# Minibinder variants against a phosphopantetheine-containing protein from Pseudonocardiaceae

Target, a phosphopantetheine-containing protein (possibly one domain of it): MTTTPLDPRRAREAVNEALLEIVPDADVASLGPDDELRQTLELDSMDFLAFARRLSESTGQPIDEYDYDRLTTVRACVDLLTSRR

Starting binder, 70 residues: SRFERRWRAKERLLRELLAEHPDLRVAAEGFVDFVDERSAQVESPEELEELEEEVRVLSEAMLAIVRRFA

Predicted starting complex, target first:
Amino acid sequence: MTTTPLDPRRAREAVNEALLEIVPDADVASLGPDDELRQTLELDSMDFLAFARRLSESTGQPIDEYDYDRLTTVRACVDLLTSRR
Amino acid sequence: SRFERRWRAKERLLRELLAEHPDLRVAAEGFVDFVDERSAQVESPEELEELEEEVRVLSEAMLAIVRRFA
């Protein structure tokens, strides 16, 4: 299996799915692409780790501690996922 | 409640981490049991706020341990 960049639509879907795993009552449809995820959804550090792990698992892409600072908004998450090889 | 829904999401994460870090089983199960028992006893907004802070502190401690093994 080769690592292939996700198309942006699939990447957005993965982000939304991961967010709902962590915050089941999140209104992801109302979440703007530049809304700060941790602040808007009130994620603490464990919530954020859960989100990052779910996102990595669903996309097959490694996400580590150096990536966490980049996972600030839906747009930023999609950019990270679509720029990977 | 909002606290309870968010806590259940954290509990699911803790169970996943146990699969990867079985040496953390006692600490993680103790954490879950503590929160479940305390949340059943909360009777005021002040007690809920205190519990939420303790959960935040314990979550950070668990993460520090997991990061050493991840």
């Amino acid at each position: 299996m080769t690592t292939t960049p996700l198309d942006p639509r699939r990447a957005r879907e993965a982000v939304n799915e991961a967010l709902l795993e962590i915050v089941p009552d999140a209104d992801v449809a109302s979440l703007g692409p530049d809304d700060e995820l941790r602040q808007t959804l009130e994620l603490d550090s464990m919530d954020f780790l859960a989100f990052a792990r779910r996102l990595s698992e669903s996309t097959g892409q490694p996400i580590d501690e150096y990536d966490y600072d980049r996972l600030t908004t839906v747009r930023a998450c999609v950019d990270l996922l679509t720029s990977r090889r | 409640s909002r606290f309870e829904r968010r806590w259940r999401a954290k509990e699911r994460l803790l169970r996943e981490l146990l699969a990867e870090h079985p040496d953390l089983r006692v600490a993680a199960e103790g954490f879950v049991d503590f929160v479940d028992e305390r949340s059943a006893q909360v009777e005021s907004p002040e007690e809920l706020e205190e519990l939420e802070e303790e959960v935040r502190v314990l979550s950070e401690a668990m993460l520090a341990i997991v990061r050493r093994f991840a």

Every structure and binding effect described here was computed by structure-based prediction; none was measured.

## Isoleucine in place of Arg6, histidine in place of Arg12

Affinity annotation (isoleucine in place of Arg6 with histidine in place of Arg12): a predicted decline from the starting binder, which stayed the current lead. Both residues sit on the binder's helix 1. Arg6 had formed a salt bridge with the target's Asp47, and its side chain had hydrogen-bonded to the backbone of the target's Glu42. Arg12 had only grazed the target's Glu21. The variant gave no reliable placement, so its new contacts could not be read. Isoleucine can make neither of Arg6's polar contacts, which probably explains part of the decline, but the histidine's share is unknown.

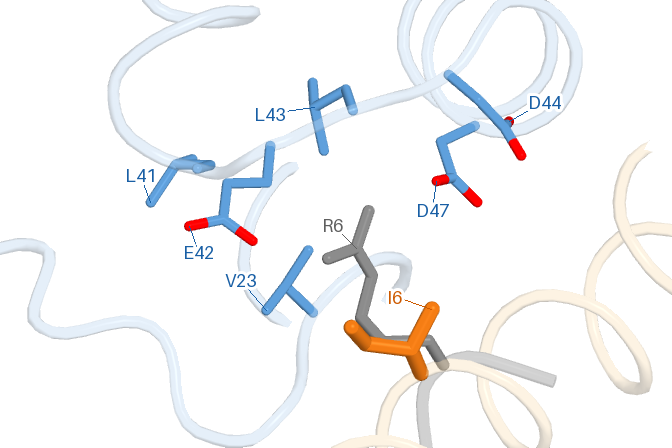
Isoleucine in place of the binder's Arg6, with the old side chain in gray, the new one in orange and target residues in blue, including Glu42 and Asp47. Throughout, dashed lines are the polar contacts of just the one model drawn; the description keeps to bonds found in a majority of the models.

## Threonine in place of Arg2, phenylalanine in place of Arg12

Computationally, the binder carrying threonine in place of Arg2 and phenylalanine in place of Arg12 bound about as well as the current lead, which was kept. On helix 1, Arg2 had formed a salt bridge with the target's Glu42, while Thr2 only brushed the target's Asp25. Phe12 now lay against the target's Arg54, where Arg12 had made little contact. The new packing may have offset the lost salt bridge, though the two effects were not separated.

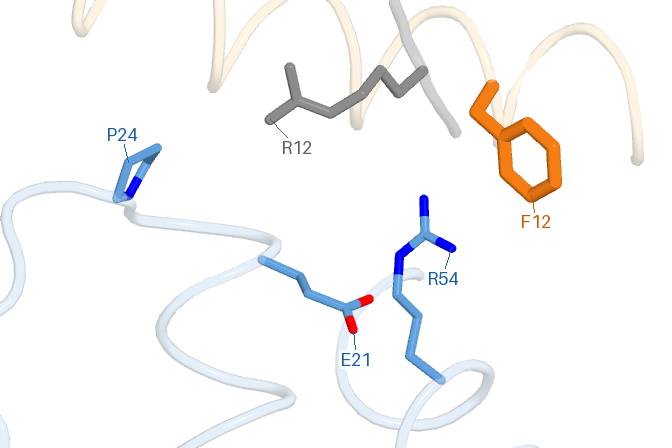
Phenylalanine in place of the binder's Arg12, drawn with the target's Glu21, Pro24 and Arg54.

## Tyrosine in place of Arg6

Under the variant with tyrosine in place of Arg6, interaction with the target was predicted to be disfavoured, and the current lead did not change. This mutation stood alone, so the decline belongs to position 6. The arginine had paired with the target's Asp47 and hydrogen-bonded to the backbone of Glu42. No dependable pose emerged for the tyrosine. It is large and has a polar hydroxyl, but it lacks the positive charge that suited Asp47, which is the likeliest reason for the loss.

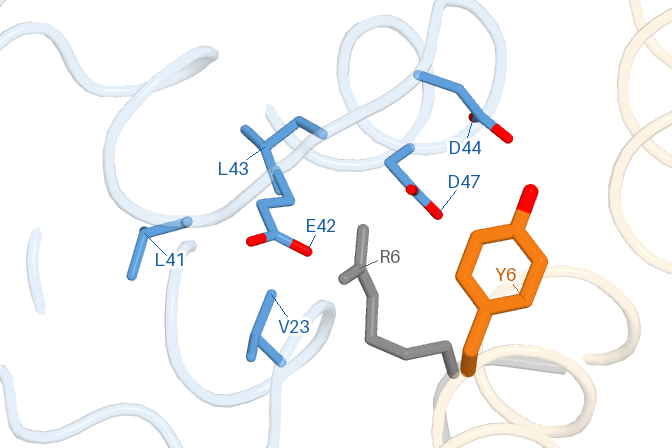
Tyrosine in place of the binder's Arg6, laid onto the earlier design's pose, with the target's Glu42 and Asp47 among the residues drawn.

## Leucine in place of Ala9, tyrosine in place of Lys10

In the variant with leucine in place of Ala9 and tyrosine in place of Lys10, recognition of the target was predicted to be much poorer than in the current lead, which stood. Ala9, on helix 1, had rested against the target's Ile22. Its neighbour Lys10 had formed salt bridges with the target's Asp44 and Asp47 and had also packed against Met46. The model did not place this variant with confidence. Removing a positive charge that faced two aspartates probably hurt, but the larger side chain at position 9 may have contributed too.

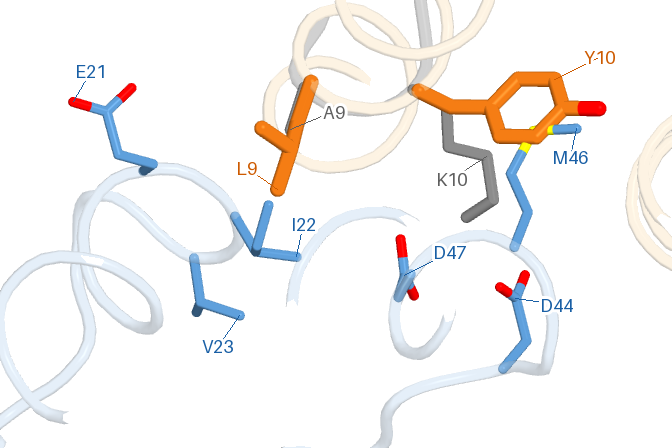
Tyrosine in place of Lys10 and leucine in place of Ala9 on the binder, laid onto the earlier design's pose, near the target's Ile22, Asp44 and Asp47.

## Glutamine in place of Arg6, glycine in place of Glu16

Here is what glutamine in place of Arg6 and glycine in place of Glu16 did to this binder: by prediction, they lowered affinity by a large margin. The current lead was retained. Arg6 had its salt bridge with the target's Asp47, and Glu16, further along helix 1, had one with the target's Arg54. Neither replacement carries a charge, so both pairings were no longer possible. That is a reasonable explanation for the drop, although the variant's own pose was too uncertain to confirm it or to divide the blame.

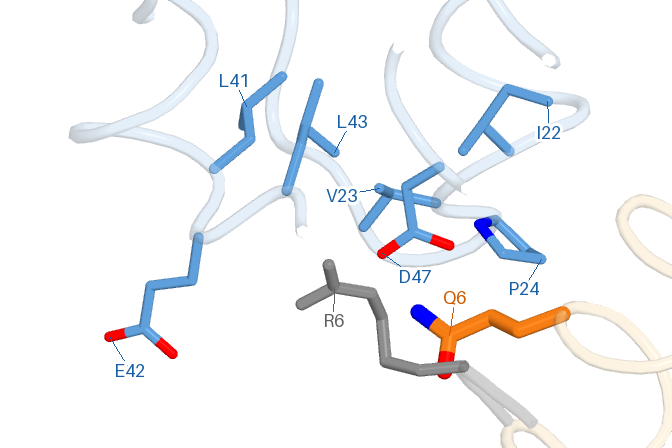
Glutamine in place of the binder's Arg6, with the target's Glu42 and Asp47 among the residues drawn.

## Serine in place of Leu14, glutamate in place of Leu63

Note: serine in place of Leu14 with glutamate in place of Leu63 was expected to weaken the complex with the target severely, so the current lead remained. Leu14, on helix 1, had packed against the target's Met46. Leu63, on helix 3, had covered Ser45, Met46 and Leu49. The variant's contacts could not be resolved. Both mutations put polar side chains where greasy ones had met a largely nonpolar patch, and that mismatch probably cost binding, in proportions that remain unknown.

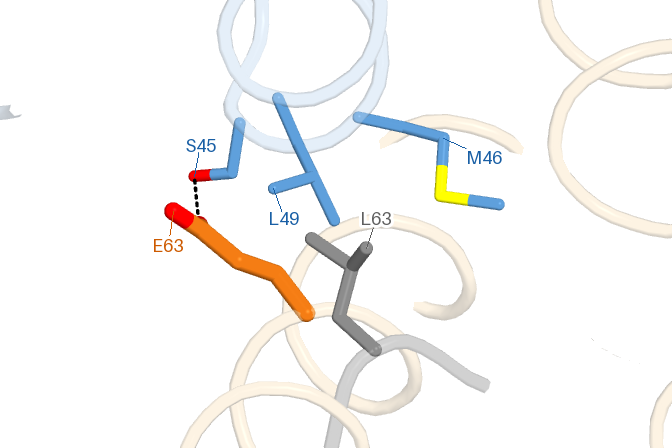
Glutamate in place of the binder's Leu63, drawn with the target's Ser45, Met46 and Leu49.

## Aspartate in place of Arg2, isoleucine in place of Ser59

Affinity annotation (aspartate in place of Arg2 with isoleucine in place of Ser59): a large predicted decline from the current lead, which was not replaced. Arg2 had paired with the target's Glu42, and Ser59, on helix 3, had packed against the target's Met46. No trustworthy pose was available for the variant. Loss of the Glu42 salt bridge seems unlikely to be the whole story, since the threonine variant had lost it too and was predicted to hold its ground. The contacts do not show which mutation did the damage.

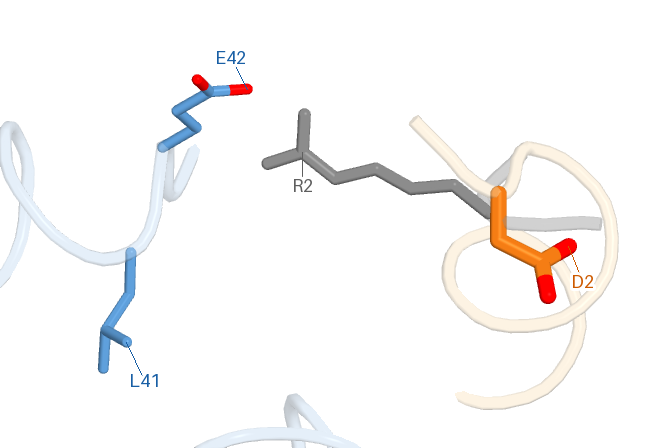
Aspartate in place of the binder's Arg2, laid onto the earlier design's pose, with the target's Leu41 and Glu42.

## Isoleucine in place of Arg5, methionine in place of Arg12

Computationally, the binder carrying isoleucine in place of Arg5 and methionine in place of Arg12 bound comparably to the current lead, which was kept. Arg5 had lightly touched the target's Pro24 and Asp25, and Ile5 packed against Pro24 instead. At position 12, a faint contact with the target's Glu21 gave way to an equally faint one with Arg54. Both arginines had been doing little at the interface, which may be why exchanging them for nonpolar residues changed so little.

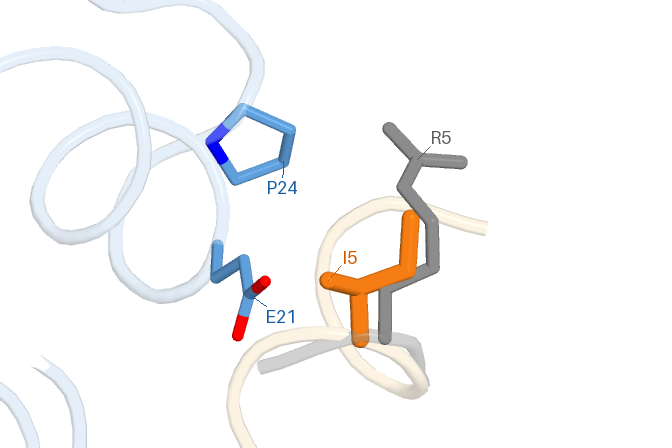
Isoleucine in place of the binder's Arg5, with the old binder laid onto the new pose, near the target's Glu21 and Pro24.

## Valine in place of Ala9

Under the variant with valine in place of Ala9, interaction with the target was predicted to be favoured, and this binder became the current lead. It was a single mutation, so the gain can be assigned to position 9. Alanine and valine both packed against the target's Ile22. Valine is somewhat larger and more hydrophobic, so it probably covered that nonpolar neighbour better while keeping the same contact.

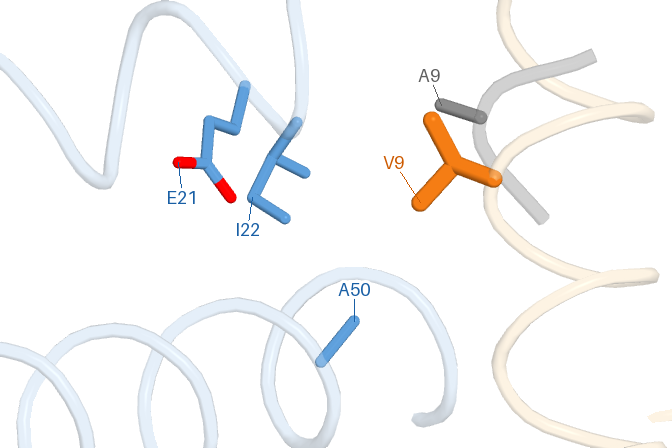
Valine in place of the binder's Ala9, drawn with the target's Glu21, Ile22 and Ala50.

## Phenylalanine in place of Leu14, leucine in place of Phe31

In the variant with phenylalanine in place of Leu14 and leucine in place of Phe31, recognition of the target was predicted to be far poorer than in the current lead, the Val9 binder, which carried on. Leu14 on helix 1 and Phe31 on helix 2 had both packed against the target's Met46. The variant had no confident placement. Since both side chains stayed hydrophobic, loss of greasy character cannot be the reason. A change in size and shape on both sides of Met46 is a possible one.

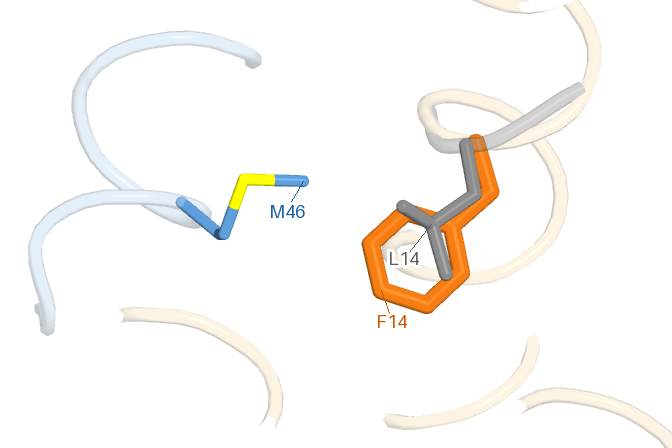
Phenylalanine in place of the binder's Leu14, drawn with the target's Met46.

## Phenylalanine in place of Leu13, histidine in place of Leu63

Here is what phenylalanine in place of Leu13 and histidine in place of Leu63 did to this binder: they were predicted to raise affinity, and the pair was carried forward in a new current lead. Phe13 kept Leu13's contacts with the target's Met46, Leu49, Ala50 and Arg53. His63 stayed against Ser45 and Met46 and also reached Leu49. Elsewhere, the binder's Ser59 gained a hydrogen bond to the target's Asp44, while Lys10 and Leu14 lost their packing on Met46. The broader aromatic ring at position 13 may have helped, but this variant could not separate it from the histidine.

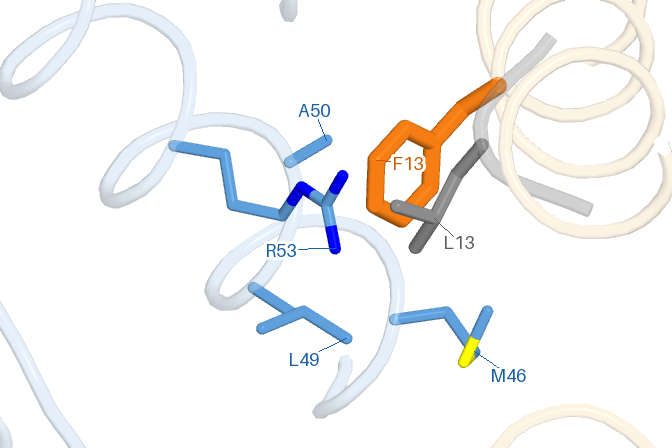
Phenylalanine in place of the binder's Leu13, drawn with the target's Met46, Leu49, Ala50 and Arg53.

## Threonine in place of Glu60, glycine in place of Arg67

Note: threonine in place of Glu60 with glycine in place of Arg67 was expected to weaken the complex with the target greatly, and the current lead was unchanged. Both positions are on helix 3. Glu60 had hydrogen-bonded to the target's Ser45, including its backbone, whereas Thr60 made only slight contact there. Arg67's salt bridge with the target's Glu65 also disappeared. Threonine is shorter and uncharged, and glycine has no side chain to offer, so lost polar contacts probably drove the decline, with the shares unresolved.

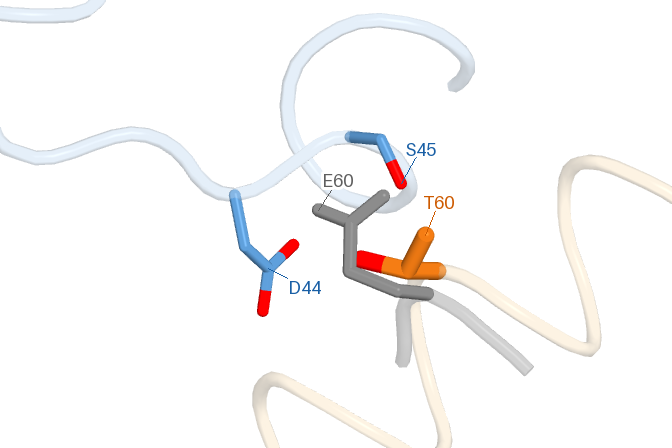
Threonine in place of the binder's Glu60, drawn with the target's Asp44 and Ser45.

## Phenylalanine in place of Met62

Affinity annotation (phenylalanine in place of Met62): a predicted decline from the current lead, which was retained. Residue 62, on helix 3, packed against the target's Met46 both before and after. Around it, His63 lost its own packing on Met46 while Leu14 gained some. A stiffer aromatic ring may have fitted less well here than methionine's flexible chain, disturbing its neighbour, but the preserved contact at position 62 gives no direct explanation.

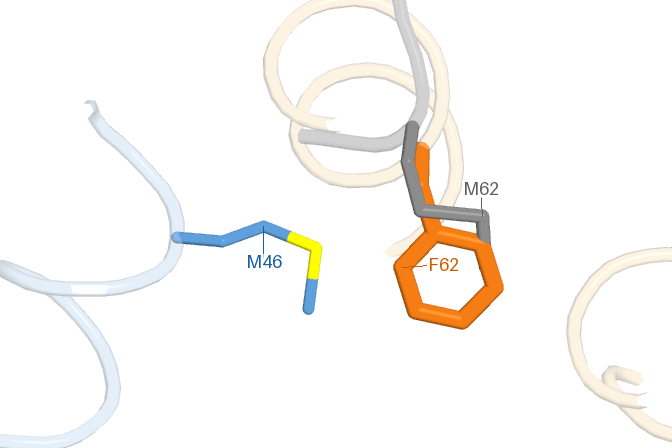
Phenylalanine in place of the binder's Met62, drawn with the target's Met46.

## Glutamate in place of Arg2, isoleucine in place of Val32

Computationally, the binder carrying glutamate in place of Arg2 and isoleucine in place of Val32 bound favorably compared with the current lead and took its place. Arg2 gave up its salt bridge with the target's Glu42. Glu2 instead packed beside the target's Asp25, although the two carry the same negative charge. Residue 32, on helix 2, had no steady target contact before or after. These contacts do not explain the gain, and neither mutation can claim it alone.

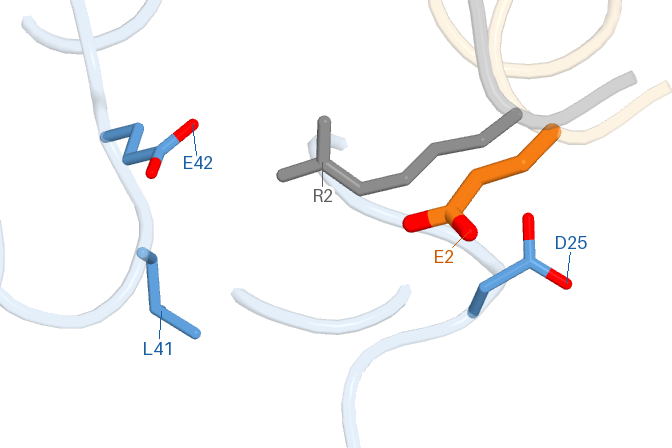
Glutamate in place of the binder's Arg2, drawn with the target's Asp25, Leu41 and Glu42.

## Tyrosine in place of Val55, tyrosine in place of Arg56

Under the variant with tyrosine in place of both Val55 and Arg56, interaction with the target was predicted to be strongly disfavoured, leaving the current lead in place. Both residues, on helix 3, had only skimmed the target's Asp44. Tyr55 still did, and Tyr56 made no steady contact. The larger changes were nearby: the binder's Ser59 lost its hydrogen bond to Asp44 and its packing there. Two bulky rings may have disturbed this end of the helix, though which one mattered more is unclear.

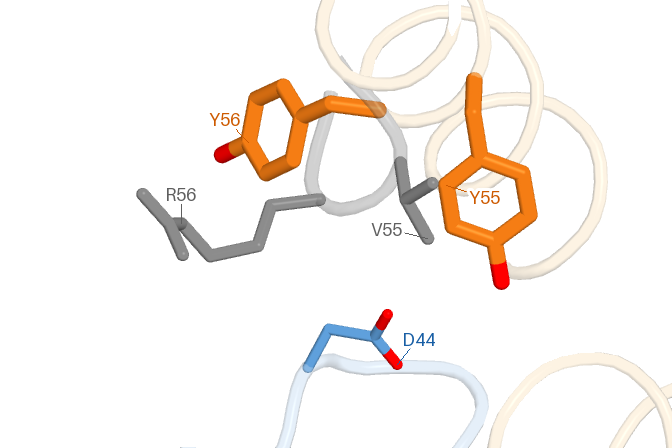
Tyrosine in place of the binder's Val55 and Arg56, drawn with the target's Asp44.

## Aspartate in place of Glu2, asparagine in place of Arg6

In the variant with aspartate in place of Glu2 and asparagine in place of Arg6, recognition of the target was predicted to be poorer than in the current lead, which stayed. Asp2 remained near the target's Asp25 but no longer packed against it. Arg6 had bonded to the backbone of the target's Leu41 and Glu42 and paired with Asp47, while Asn6 only skimmed Val23, Pro24 and Asp25. Asparagine is shorter and neutral, so losing Arg6's network is the likelier cause, though the shorter acid at position 2 may have added to it.

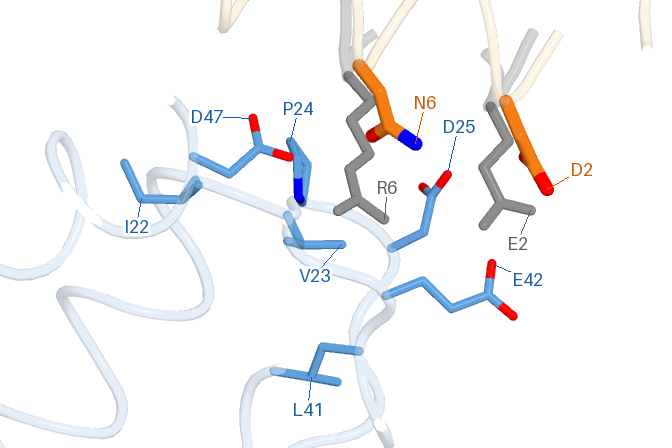
Asparagine in place of Arg6 and aspartate in place of Glu2 on the binder, with the target's Asp25, Glu42 and Asp47 among the residues drawn.

## Leucine in place of His63

Here is what leucine in place of His63 did to this binder: it was predicted to lower affinity, and the current lead kept its histidine. This returned position 63 to its original residue, now with Phe13 present. Leu63 still packed on the target's Ser45 but lost Met46, and the binder's Ser59 lost its contacts with the target's Asp44. Histidine is both aromatic and polar, which may suit a spot shared by a serine and a methionine better than a purely greasy chain.

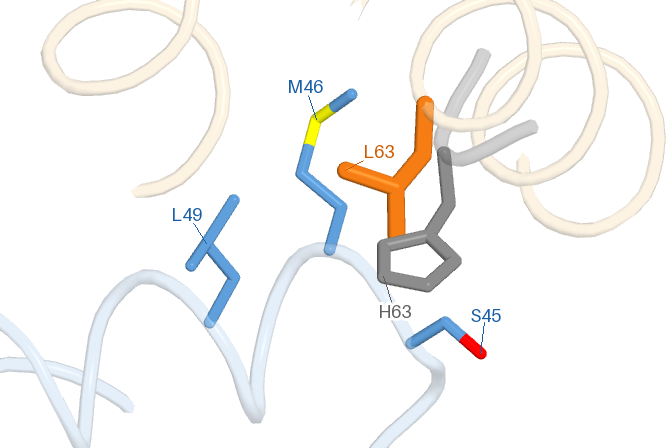
Leucine in place of the binder's His63, drawn with the target's Ser45, Met46 and Leu49.

## Phenylalanine in place of Leu14, lysine in place of Arg67

Note: phenylalanine in place of Leu14 with lysine in place of Arg67 was expected to weaken the complex with the target by a wide margin, so the current lead held. Phe14 packed against the target's Met46 more fully than Leu14 had, yet the binder's Glu60 lost its hydrogen bonds to the target's Ser45. Residue 67 had no steady target contact either way. The larger ring may have gained its own contact at the expense of others, but the lysine was not tested separately.

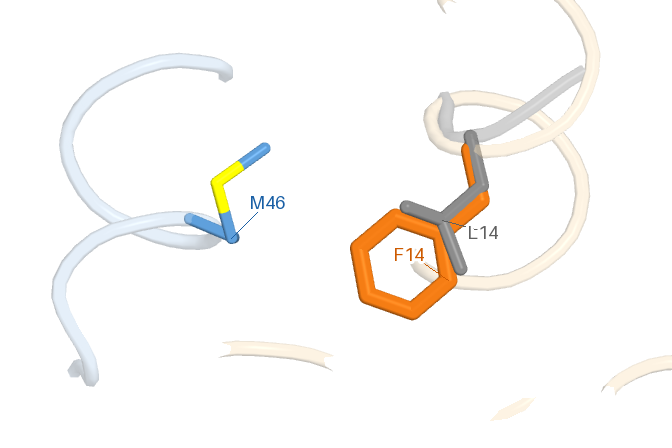
Phenylalanine in place of the binder's Leu14, drawn with the target's Met46.

## Leucine in place of Val55, phenylalanine in place of Met62

Affinity annotation (leucine in place of Val55 with phenylalanine in place of Met62): a large predicted decline from the current lead, which again stood. Leu55 skimmed the target's Asp44 just as Val55 had, and Phe62 kept its packing on Met46. His63 even gained a hydrogen bond to Ser45, while Glu2 lost its packing on Asp25. Phenylalanine at position 62 had already been predicted to hurt on its own, so it probably contributed here, but the contacts do not account for the size of the drop.

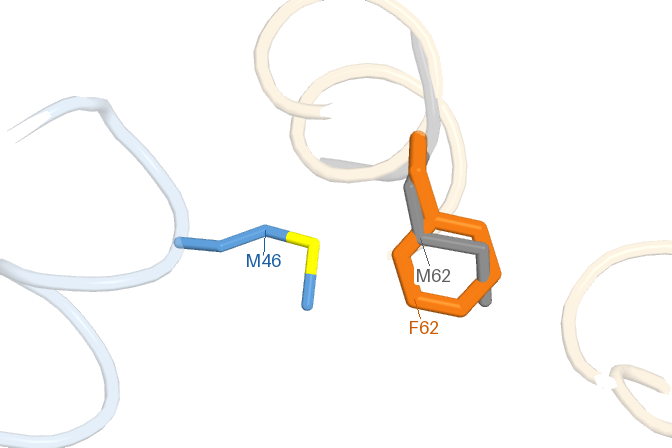
Phenylalanine in place of the binder's Met62, drawn with the target's Met46.

## The best design

The overall best was the binder with Glu2, Val9, Phe13, Ile32 and His63, predicted to bind far better than the starting binder.

Final binder: SEFERRWRVKERFLRELLAEHPDLRVAAEGFIDFVDERSAQVESPEELEELEEEVRVLSEAMHAIVRRFA

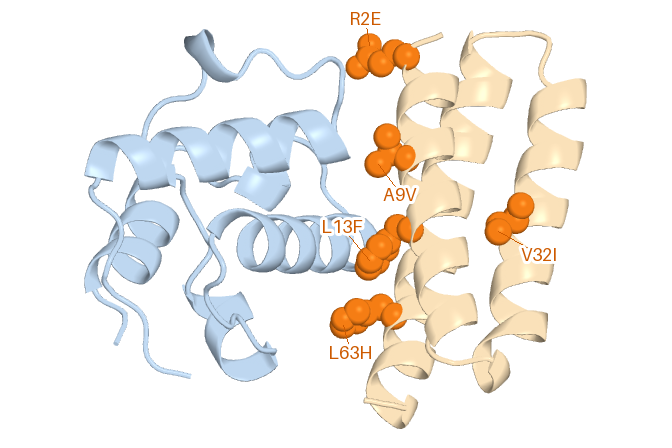
The whole final complex, with the target in pale blue, the binder in pale orange and the side chains that differ from the start as orange spheres.

## What this target wants from a binder

The predictions favor a charged and a greasy set of contacts side by side. On helix 1, position 6 should stay arginine: isoleucine, tyrosine, glutamine and asparagine were all predicted to be worse there, and tyrosine was so on its own. Arginine suits the target's Asp47 and the nearby backbone. Lys10 faces Asp44 and Asp47, so a positive charge makes sense there, while Glu16 and Glu20 pair with Arg54 and Arg53. Of these three, only Lys10 and Glu16 were changed, always alongside another mutation.

The target's Met46 is the center of the nonpolar patch. Position 9 favors valine, a modest hydrophobic side chain, against Ile22. Phenylalanine at position 13 came in with a predicted gain, though never tested alone. Position 14 is best left as leucine, since serine and phenylalanine both appeared in much weaker variants, each time with a partner mutation. Met62 is preferred to phenylalanine, and His63 to leucine once Phe13 is present.

On helix 3, Glu60 and Ser59 are worth keeping for their polar contacts with Ser45 and Asp44, though neither was tested alone. Bulkier residues at positions 55 and 56 are best avoided, with the same caveat. Glutamate at position 2 is favored without a clear reason, and positions 5 and 12 seem tolerant, as several replacements there were predicted to change little.